The target is a Burkholderia toxin of the RelE/ParE family, part of a type II toxin-antitoxin system. The binding site combines a stretch of beta strand with a helical surface, where exposed hydrophobic side chains are bordered by acidic ones.

Target sequence: MRTVAYEIHFFSEQVEAGVFALPKTLTARFFAIADRMEQYGPNLGEPHTRPMGDGLYEMRLKGLEGIARVFYCAAVDRRIVMLHCFVKKTQKTPRKELETARRRLKEIRYGNL

The binder is a 119-residue nanobody, starting from: EVQLVESGGGLVQAGGSLRLFCAASGFTVSDYLTAWLRQAPGKRREWVALIFPRGVTYYAKSVKDRFTISRDNAKNTVSLQMNSLKPEDTAIYFCAKPDPLRLFKFDSWGQGTQVTVSS

Co-folded model of the target and the binder:
Amino acid sequence: MRTVAYEIHFFSEQVEAGVFALPKTLTARFFAIADRMEQYGPNLGEPHTRPMGDGLYEMRLKGLEGIARVFYCAAVDRRIVMLHCFVKKTQKTPRKELETARRRLKEIRYGNL
Amino acid sequence: EVQLVESGGGLVQAGGSLRLFCAASGFTVSDYLTAWLRQAPGKRREWVALIFPRGVTYYAKSVKDRFTISRDNAKNTVSLQMNSLKPEDTAIYFCAKPDPLRLFKFDSWGQGTQVTVSS
């Protein structure tokens, strides 16, 4: 029996548009990972996902066009919320990308009133 | 406002092919993820094929390699080519536009077109 255990959400229209604007092979990888998350939950494990602490997760997208990252979280009612997407230009994640994701995580966790 | 009109359904023998068409108005098909859904008798409505704004496609396991989703941006239409049809593919087929902010959720679809596959 094929049962969907989780729902995949986007934090905002801007996050949704950012993911869909990724280069084609990166978008395809996002979809494949998200499809598995619907079935198996937010932590699919390396190399595709990793926990970042404090309920934050990172999805890793690698394709012909380069590398992108998507930060996301688990929320109530078995929701997985995509918080922030960026194309990786350096080996290190820029601090402001992580700060954006953490701010949005707090909104999901405490302020989604 | 948003309208989706499906066509091309019919009766076909197992192993045969059929092409479904979806005429969309009220939105531009190349700006959204769009989908073909189906509902077999006694079953829940399920997606079978997806096409993303940038042209990436994805298929349910049960139809992969047999079905092909495509779109014609000039005519604002989405199509589903169905090959190697099986009796299990018998269903009402719907063209759908997604619910904003929810991946794999759909809030608009047409009245559907019946596909019946005989053995």

All structures and outcomes here are computational predictions, not assay measurements. Residues are numbered sequentially along each chain, rather than by an antibody scheme. Each mutant is compared with the parent sequence, meaning the best design so far, and its changes carry forward only where stated.

Does changing arginine 54 to histidine in the binder's CDR2 loop, with leucine 103 to isoleucine in CDR3, favour binding or disfavour it?

Result: The prediction disfavours it. His54 trades arginine's contacts with target Ala21, Leu22 and Lys24 for hydrogen bonds to Thr27 and the Phe20 backbone. Ile103 keeps its backbone bond to target Ile8 but touches Phe31 instead of Phe20. Either change could be responsible.

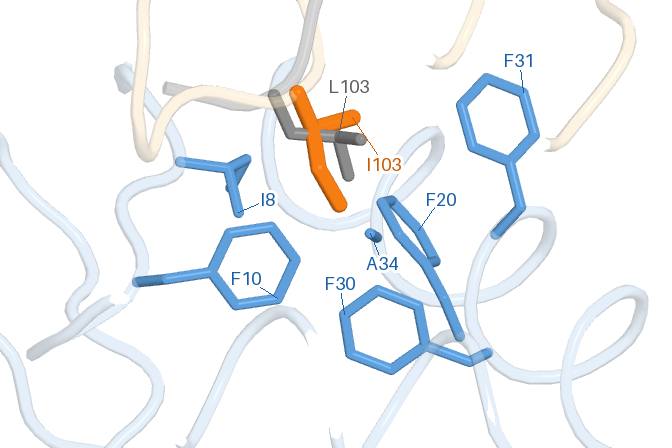
Leucine 103 to isoleucine, with the old side chain gray, the new one orange, and target residues including Ile8, Phe20 and Phe31 blue. Dashes in these pictures mark polar contacts in a single prediction; only those that persist from model to model count as bonds in the text.

Does changing tyrosine 32 to histidine in CDR1, with leucine 50 to valine in CDR2, make the nanobody bind better?

Result: Yes, predicted binding goes up, and this becomes the parent sequence. Binder position 32 has no steady target contact in either form, and Val50 rests against target Phe31 as leucine does. The contacts don't explain the gain.

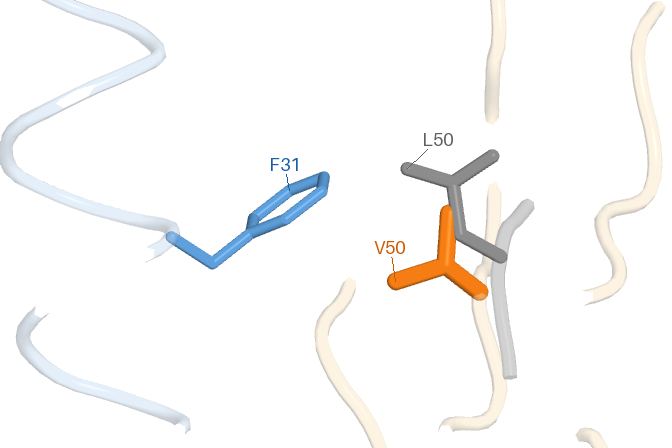
Leucine 50 to valine, beside target Phe31.

Does changing phenylalanine 104 to lysine in CDR3 hurt binding?

Result: Yes, predicted binding suffers badly. Phe104 lies against target Ile8, Phe31, Ala34, Asp35 and Glu38. Lysine forms salt bridges with the two acids but loses Ile8 and Ala34, and the binder shifts. Charge pairing seems a poor substitute for the ring's broad packing.

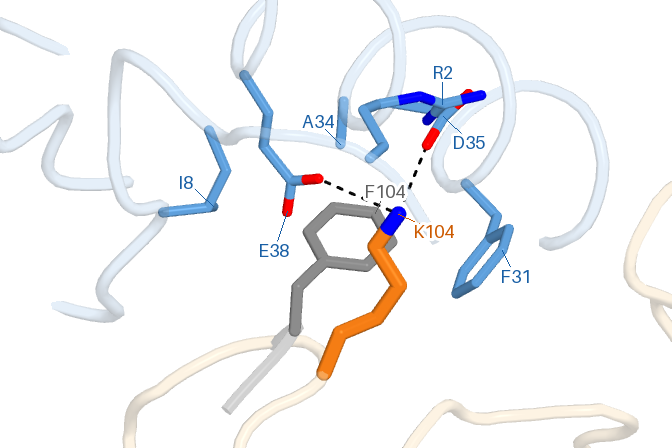
Phenylalanine 104 to lysine, near target Phe31, Asp35 and Glu38.

True or false: changing leucine 103 to isoleucine and phenylalanine 106 to glutamate, both in CDR3, costs binding.

Result: True, and the predicted loss is large. Leu103 nestles among target Ile8, Phe10, Phe20, Phe30 and Phe31, while binder Phe106 has no steady target contact. The mutant cannot be placed reliably, so its contacts are unknown and the blame can't be divided.

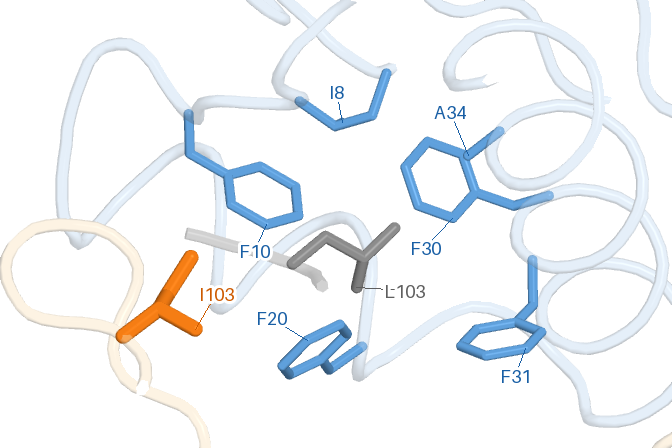
Leucine 103 to isoleucine, overlaid on the parent pose among target Ile8, Phe10 and Phe20.

Is binding gained or reduced on changing tyrosine 58 to methionine in CDR2 and leucine 103 to tyrosine?

Result: Greatly reduced, in the prediction. In the parent sequence, Tyr58 touches target Phe31 and Ala32, and Leu103 fills the hydrophobic pocket. No dependable pose emerges for the mutant. Tyrosine may be too large and polar for that pocket, though its effect isn't isolated.

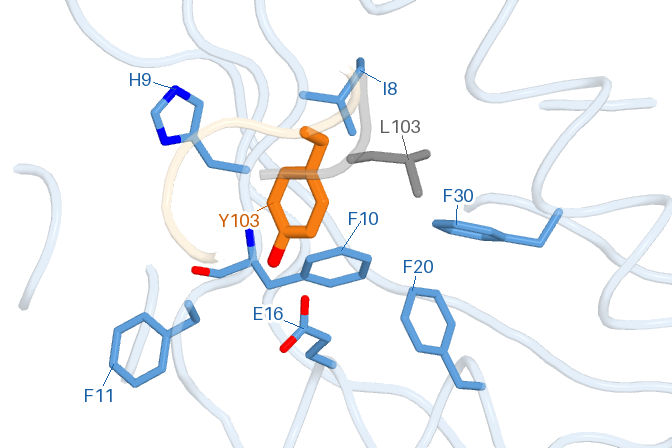
Leucine 103 to tyrosine, overlaid on the parent pose near target Phe10, Glu16 and Phe20.

Is changing proline 53 to tryptophan in CDR2 an improvement over the parent sequence?

Result: No, it's a large predicted step backward. Tryptophan still touches target Phe20, and binder Arg54 gains a hydrogen bond to the target's Leu22 backbone. However, binder Leu33 loses target Phe20, and Leu103 loses both Phe10 and Phe20. The bulky ring probably disturbs the packing around it.

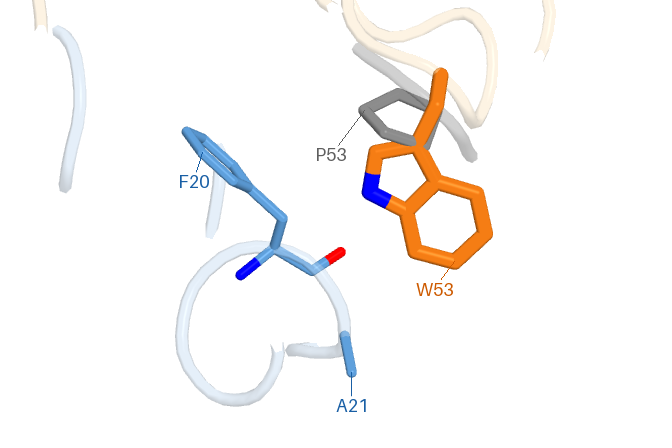
Proline 53 to tryptophan, beside target Phe20 and Ala21.

Does changing tyrosine 58 to leucine favour binding or disfavour it?

Result: Neither, the prediction suggests. Leucine keeps the contact with target Phe31 and gives up Ala32. A smaller hydrophobic side chain appears sufficient in this background, though the parent sequence retains tyrosine.

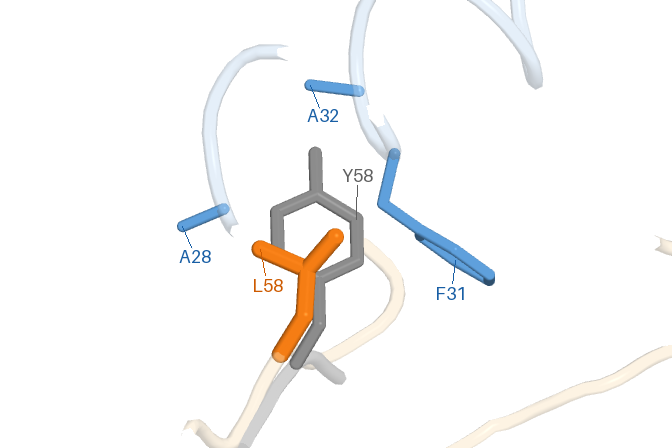
Tyrosine 58 to leucine, near target Ala28, Phe31 and Ala32.

Does changing arginine 54 to phenylalanine and leucine 103 to phenylalanine make the nanobody bind better?

Result: No, it is predicted to bind far worse. Arg54 touches target Ala21 in the parent sequence, and Leu103 occupies the aromatic pocket, but the mutant has no trustworthy pose to compare. Another ring may overcrowd the pocket, although position 54 could also contribute.

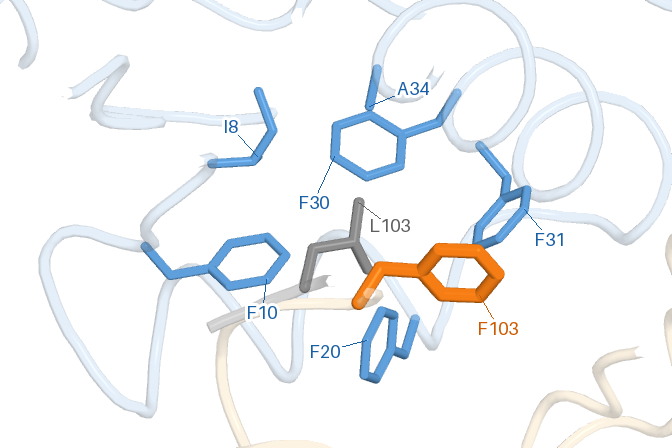
Leucine 103 to phenylalanine, overlaid on the parent pose among target Phe10, Phe20, Phe30 and Phe31.

Does changing valine 50 to leucine, with leucine 101 to aspartate in CDR3, hurt binding?

Result: Yes, modelled binding suffers severely. Val50 touches target Phe31, while Leu101 bonds to the target's Phe10 backbone and lies along Ser12, Glu13 and Glu16. The mutant's placement is uncertain, but a negative charge beside two glutamates is a plausible problem.

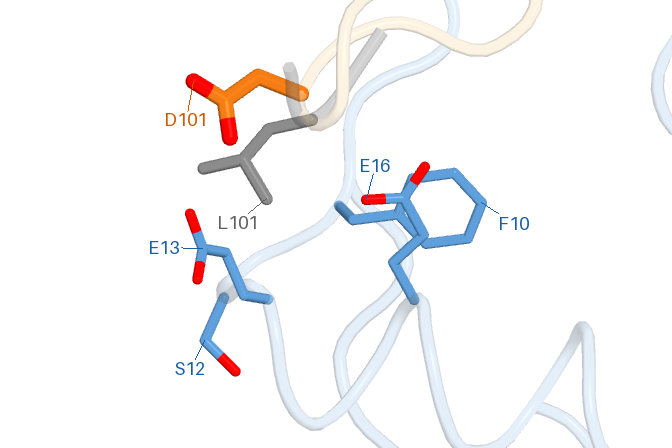
Leucine 101 to aspartate, near target Ser12, Glu13 and Glu16.

True or false: changing leucine 101 to proline costs binding.

Result: True, predicted binding falls sharply. The backbone bond to target Phe10 survives, but the packing along Ser12, Glu13 and Glu16 disappears. Binder Leu103 also loses target Phe20 and Phe30, while Arg102 gains packing against Glu7. Proline's rigid ring may distort this part of CDR3.

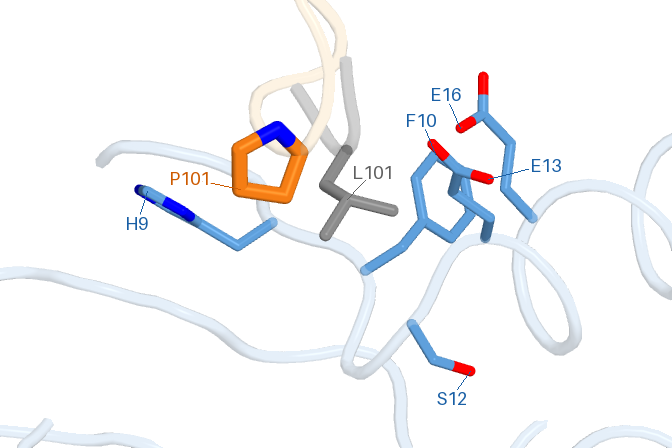
Leucine 101 to proline, near target Phe10, Glu13 and Glu16.

Is binding gained or reduced on changing valine 50 to leucine and, in CDR3, proline 98 to glutamine?

Result: Gained, by the prediction, and both changes enter the parent sequence. Position 50 still touches target Phe31. Gln98 donates a hydrogen bond to target Glu16, where proline has no steady contact. Elsewhere, binder Val56 reaches target Thr27, and binder Lys105 forms a salt bridge with target Glu7. The new polar contacts are an appealing explanation, but neither change is tested alone.

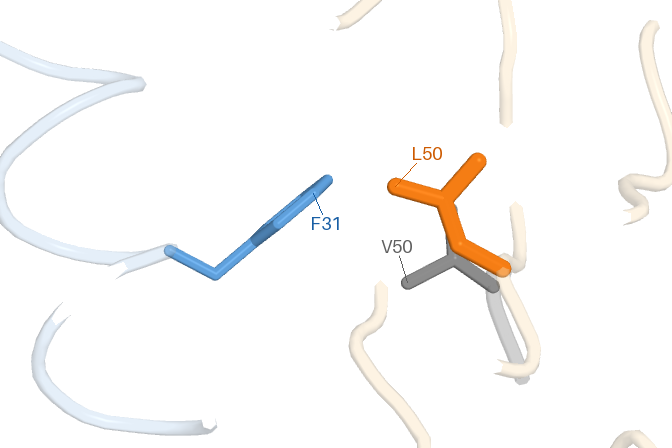
Valine 50 to leucine, beside target Phe31.

Is changing leucine 50 to phenylalanine and leucine 103 to isoleucine an improvement?

Result: No, it's a predicted step backward. Phe50 maintains the contact with target Phe31, while Ile103 again loses target Phe20. Isoleucine branches closer to the backbone than leucine and may fill the pocket less well, though the larger ring at 50 could matter too.

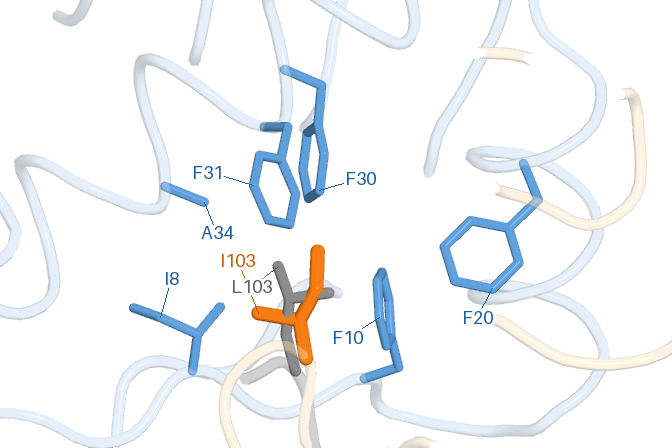
Leucine 103 to isoleucine, among target Phe10, Phe20, Phe30 and Phe31.

Does changing arginine 54 to histidine and leucine 101 to aspartate favour binding or disfavour it?

Result: The prediction strongly disfavours it. His54 exchanges target Ala21 for Phe20 and Thr27. Asp101 gives up leucine's packing and its bonds to target Phe10 and Glu16, making only a backbone hydrogen bond to His9. Binder Lys105 also loses its salt bridge. Repulsion from the target's glutamates would fit both Asp101 mutants.

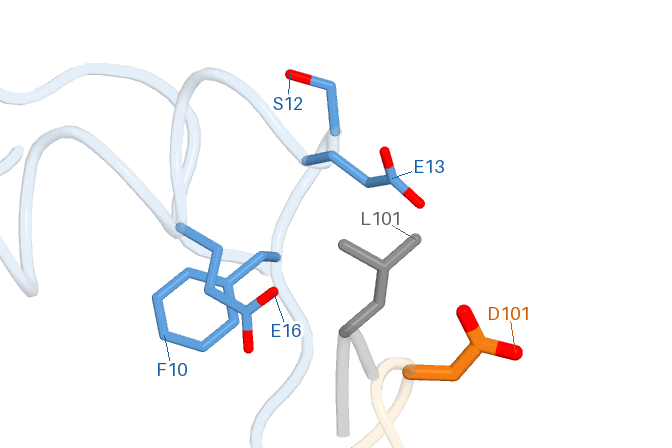
Leucine 101 to aspartate, beside target Phe10, Glu13 and Glu16.

Does changing tyrosine 58 to leucine make the current parent sequence bind better?

Result: No, it is predicted to bind worse. Tyr58 now hydrogen bonds to target Asp35 as well as touching Phe31 and Ala32, and leucine keeps only Phe31. The same change is neutral in the earlier background, probably because there is no such bond to lose.

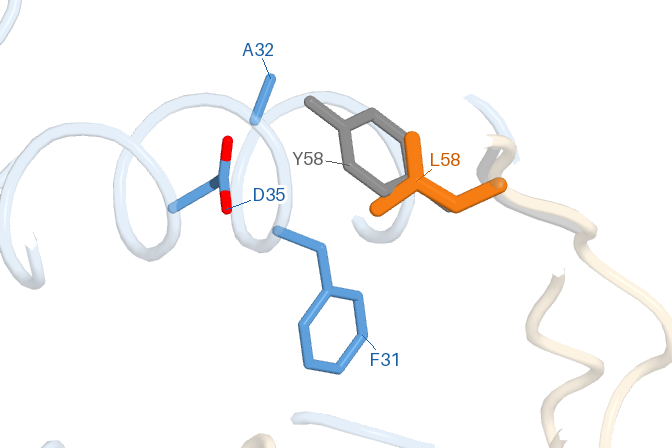
Tyrosine 58 to leucine, near target Phe31, Ala32 and Asp35.

Does changing phenylalanine 52 to tryptophan in CDR2 and proline 100 to leucine in CDR3 hurt binding?

Result: Yes, computed binding suffers. Trp52 keeps the contacts with target Phe20, Thr27 and Phe31, and Leu100 meets target Glu13 where proline only grazes Glu16. Binder Arg54 gains a backbone bond to target Lys24, but binder Pro53 loses target Phe20 and the Lys105 salt bridge breaks. The added bulk may unsettle neighbouring contacts.

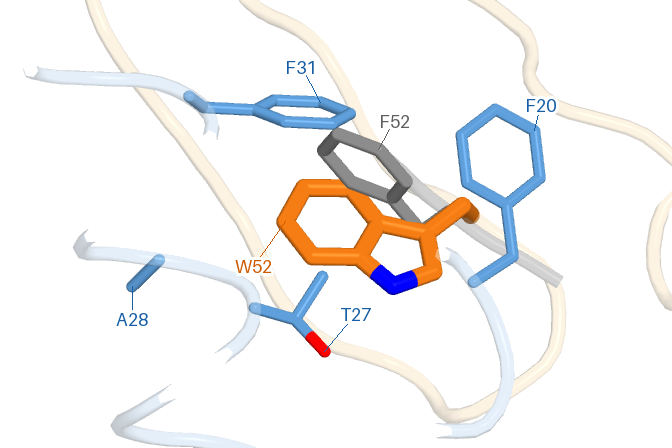
Phenylalanine 52 to tryptophan, near target Phe20, Thr27 and Phe31.

True or false: changing arginine 54 to asparagine costs binding.

Result: False, predicted binding stays about level. Asparagine replaces arginine's contacts at target Ala21 with hydrogen bonds to Thr27 and the backbones of Phe20 and Leu22. One polar arrangement seems as good as the other, and arginine stays.

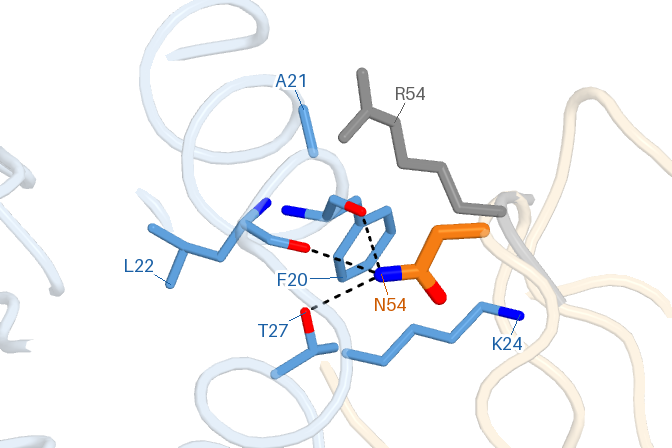
Arginine 54 to asparagine, near target Phe20, Ala21, Leu22 and Thr27.

Is binding gained or reduced on changing leucine 50 to aspartate and leucine 103 to glutamine?

Result: Heavily reduced, in the prediction. Both leucines touch target Phe31, and Leu103 reaches the rest of the pocket too. The mutant finds no convincing pose, plausibly because burying charged or polar groups against phenylalanines strips away water without supplying good bonding partners.

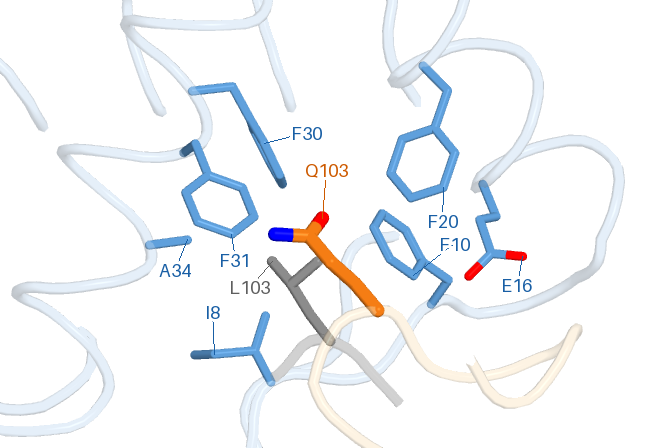
Leucine 103 to glutamine, overlaid on the parent pose among target Ile8, Phe10 and Phe30.

Is changing phenylalanine 52 to serine an improvement over the parent sequence?

Result: Yes, a predicted improvement, and it carries forward. Serine keeps target Phe31 but gives up Phe20 and Thr27. Meanwhile, binder Val56 gains target Phe31, and Trp47 in the nanobody framework reaches target Asp35. A smaller side chain may let its neighbours settle against the helix.

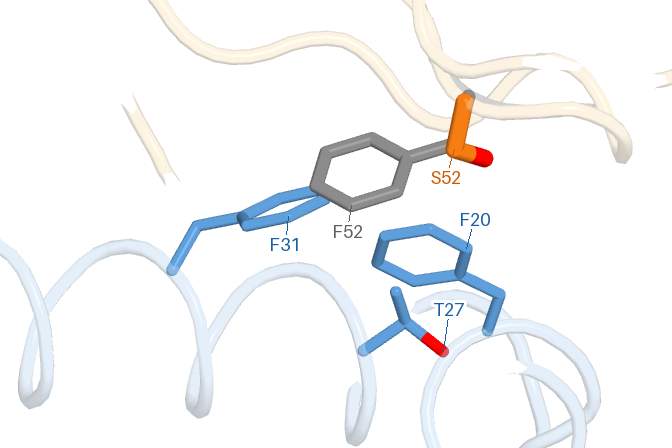
Phenylalanine 52 to serine, near target Phe20, Thr27 and Phe31.

Does changing phenylalanine 104 to lysine and lysine 105 to arginine, both in CDR3, favour binding or disfavour it?

Result: The prediction disfavours it. Arg105 preserves the salt bridge to target Glu7, while Lys104 again pairs with target Asp35 and Glu38 at the expense of Ile8 and Ala34. Binder Leu50 and Pro100 gain contacts, but Trp47 and Leu101 lose some. Removing the ring is the likelier cause, given how Lys104 fares alone.

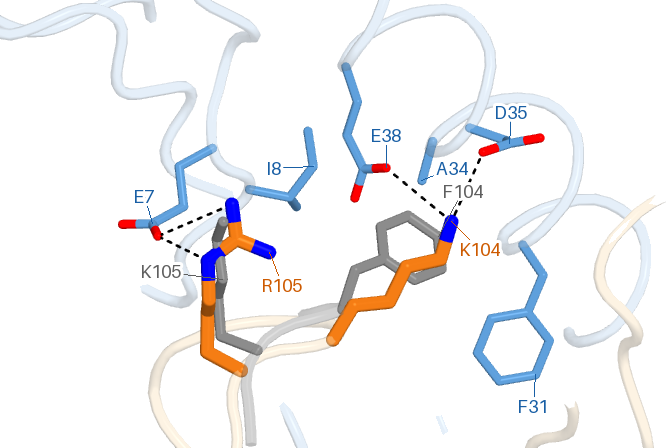
Phenylalanine 104 to lysine and lysine 105 to arginine, near target Glu7, Asp35 and Glu38.

The best design overall differs from the start by tyrosine 32 to histidine, phenylalanine 52 to serine and proline 98 to glutamine, with position 50 back at leucine. It is predicted to bind far better than the start, with a confidently modelled interface.

Its sequence: EVQLVESGGGLVQAGGSLRLFCAASGFTVSDHLTAWLRQAPGKRREWVALISPRGVTYYAKSVKDRFTISRDNAKNTVSLQMNSLKPEDTAIYFCAKQDPLRLFKFDSWGQGTQVTVSS

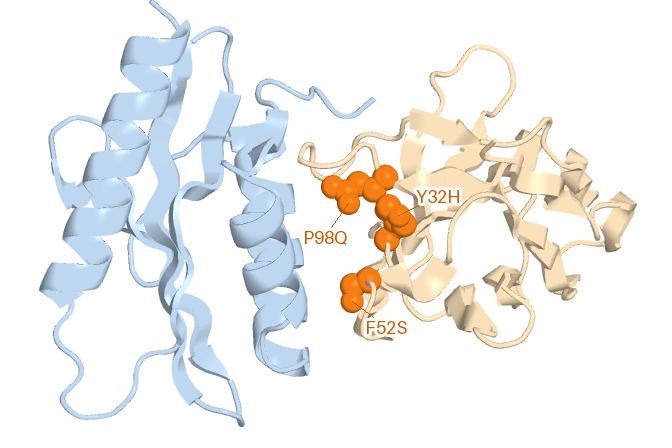
The whole final complex, with the target pale blue, the binder pale orange and the side chains that differ from the start as orange spheres.

For this target, the predictions favour a CDR3 that pairs its backbone with target Ile8 and Phe10 and presents hydrophobic side chains: leucine at 101, leucine in the aromatic pocket at 103, and phenylalanine at 104. Around them, binder Gln98 bonds to target Glu16, and the positive Arg102 and Lys105 meet target Glu7. In CDR2, they favour a small residue at 52, proline over tryptophan at 53, arginine or asparagine at 54, and tyrosine at 58 where it can reach target Asp35.

They argue against aspartate or proline at 101, and against lysine at 104 despite its salt bridges. Every mutant replacing Leu103 also fares worse, although always alongside another change, so leucine remains the best-supported choice for that pocket.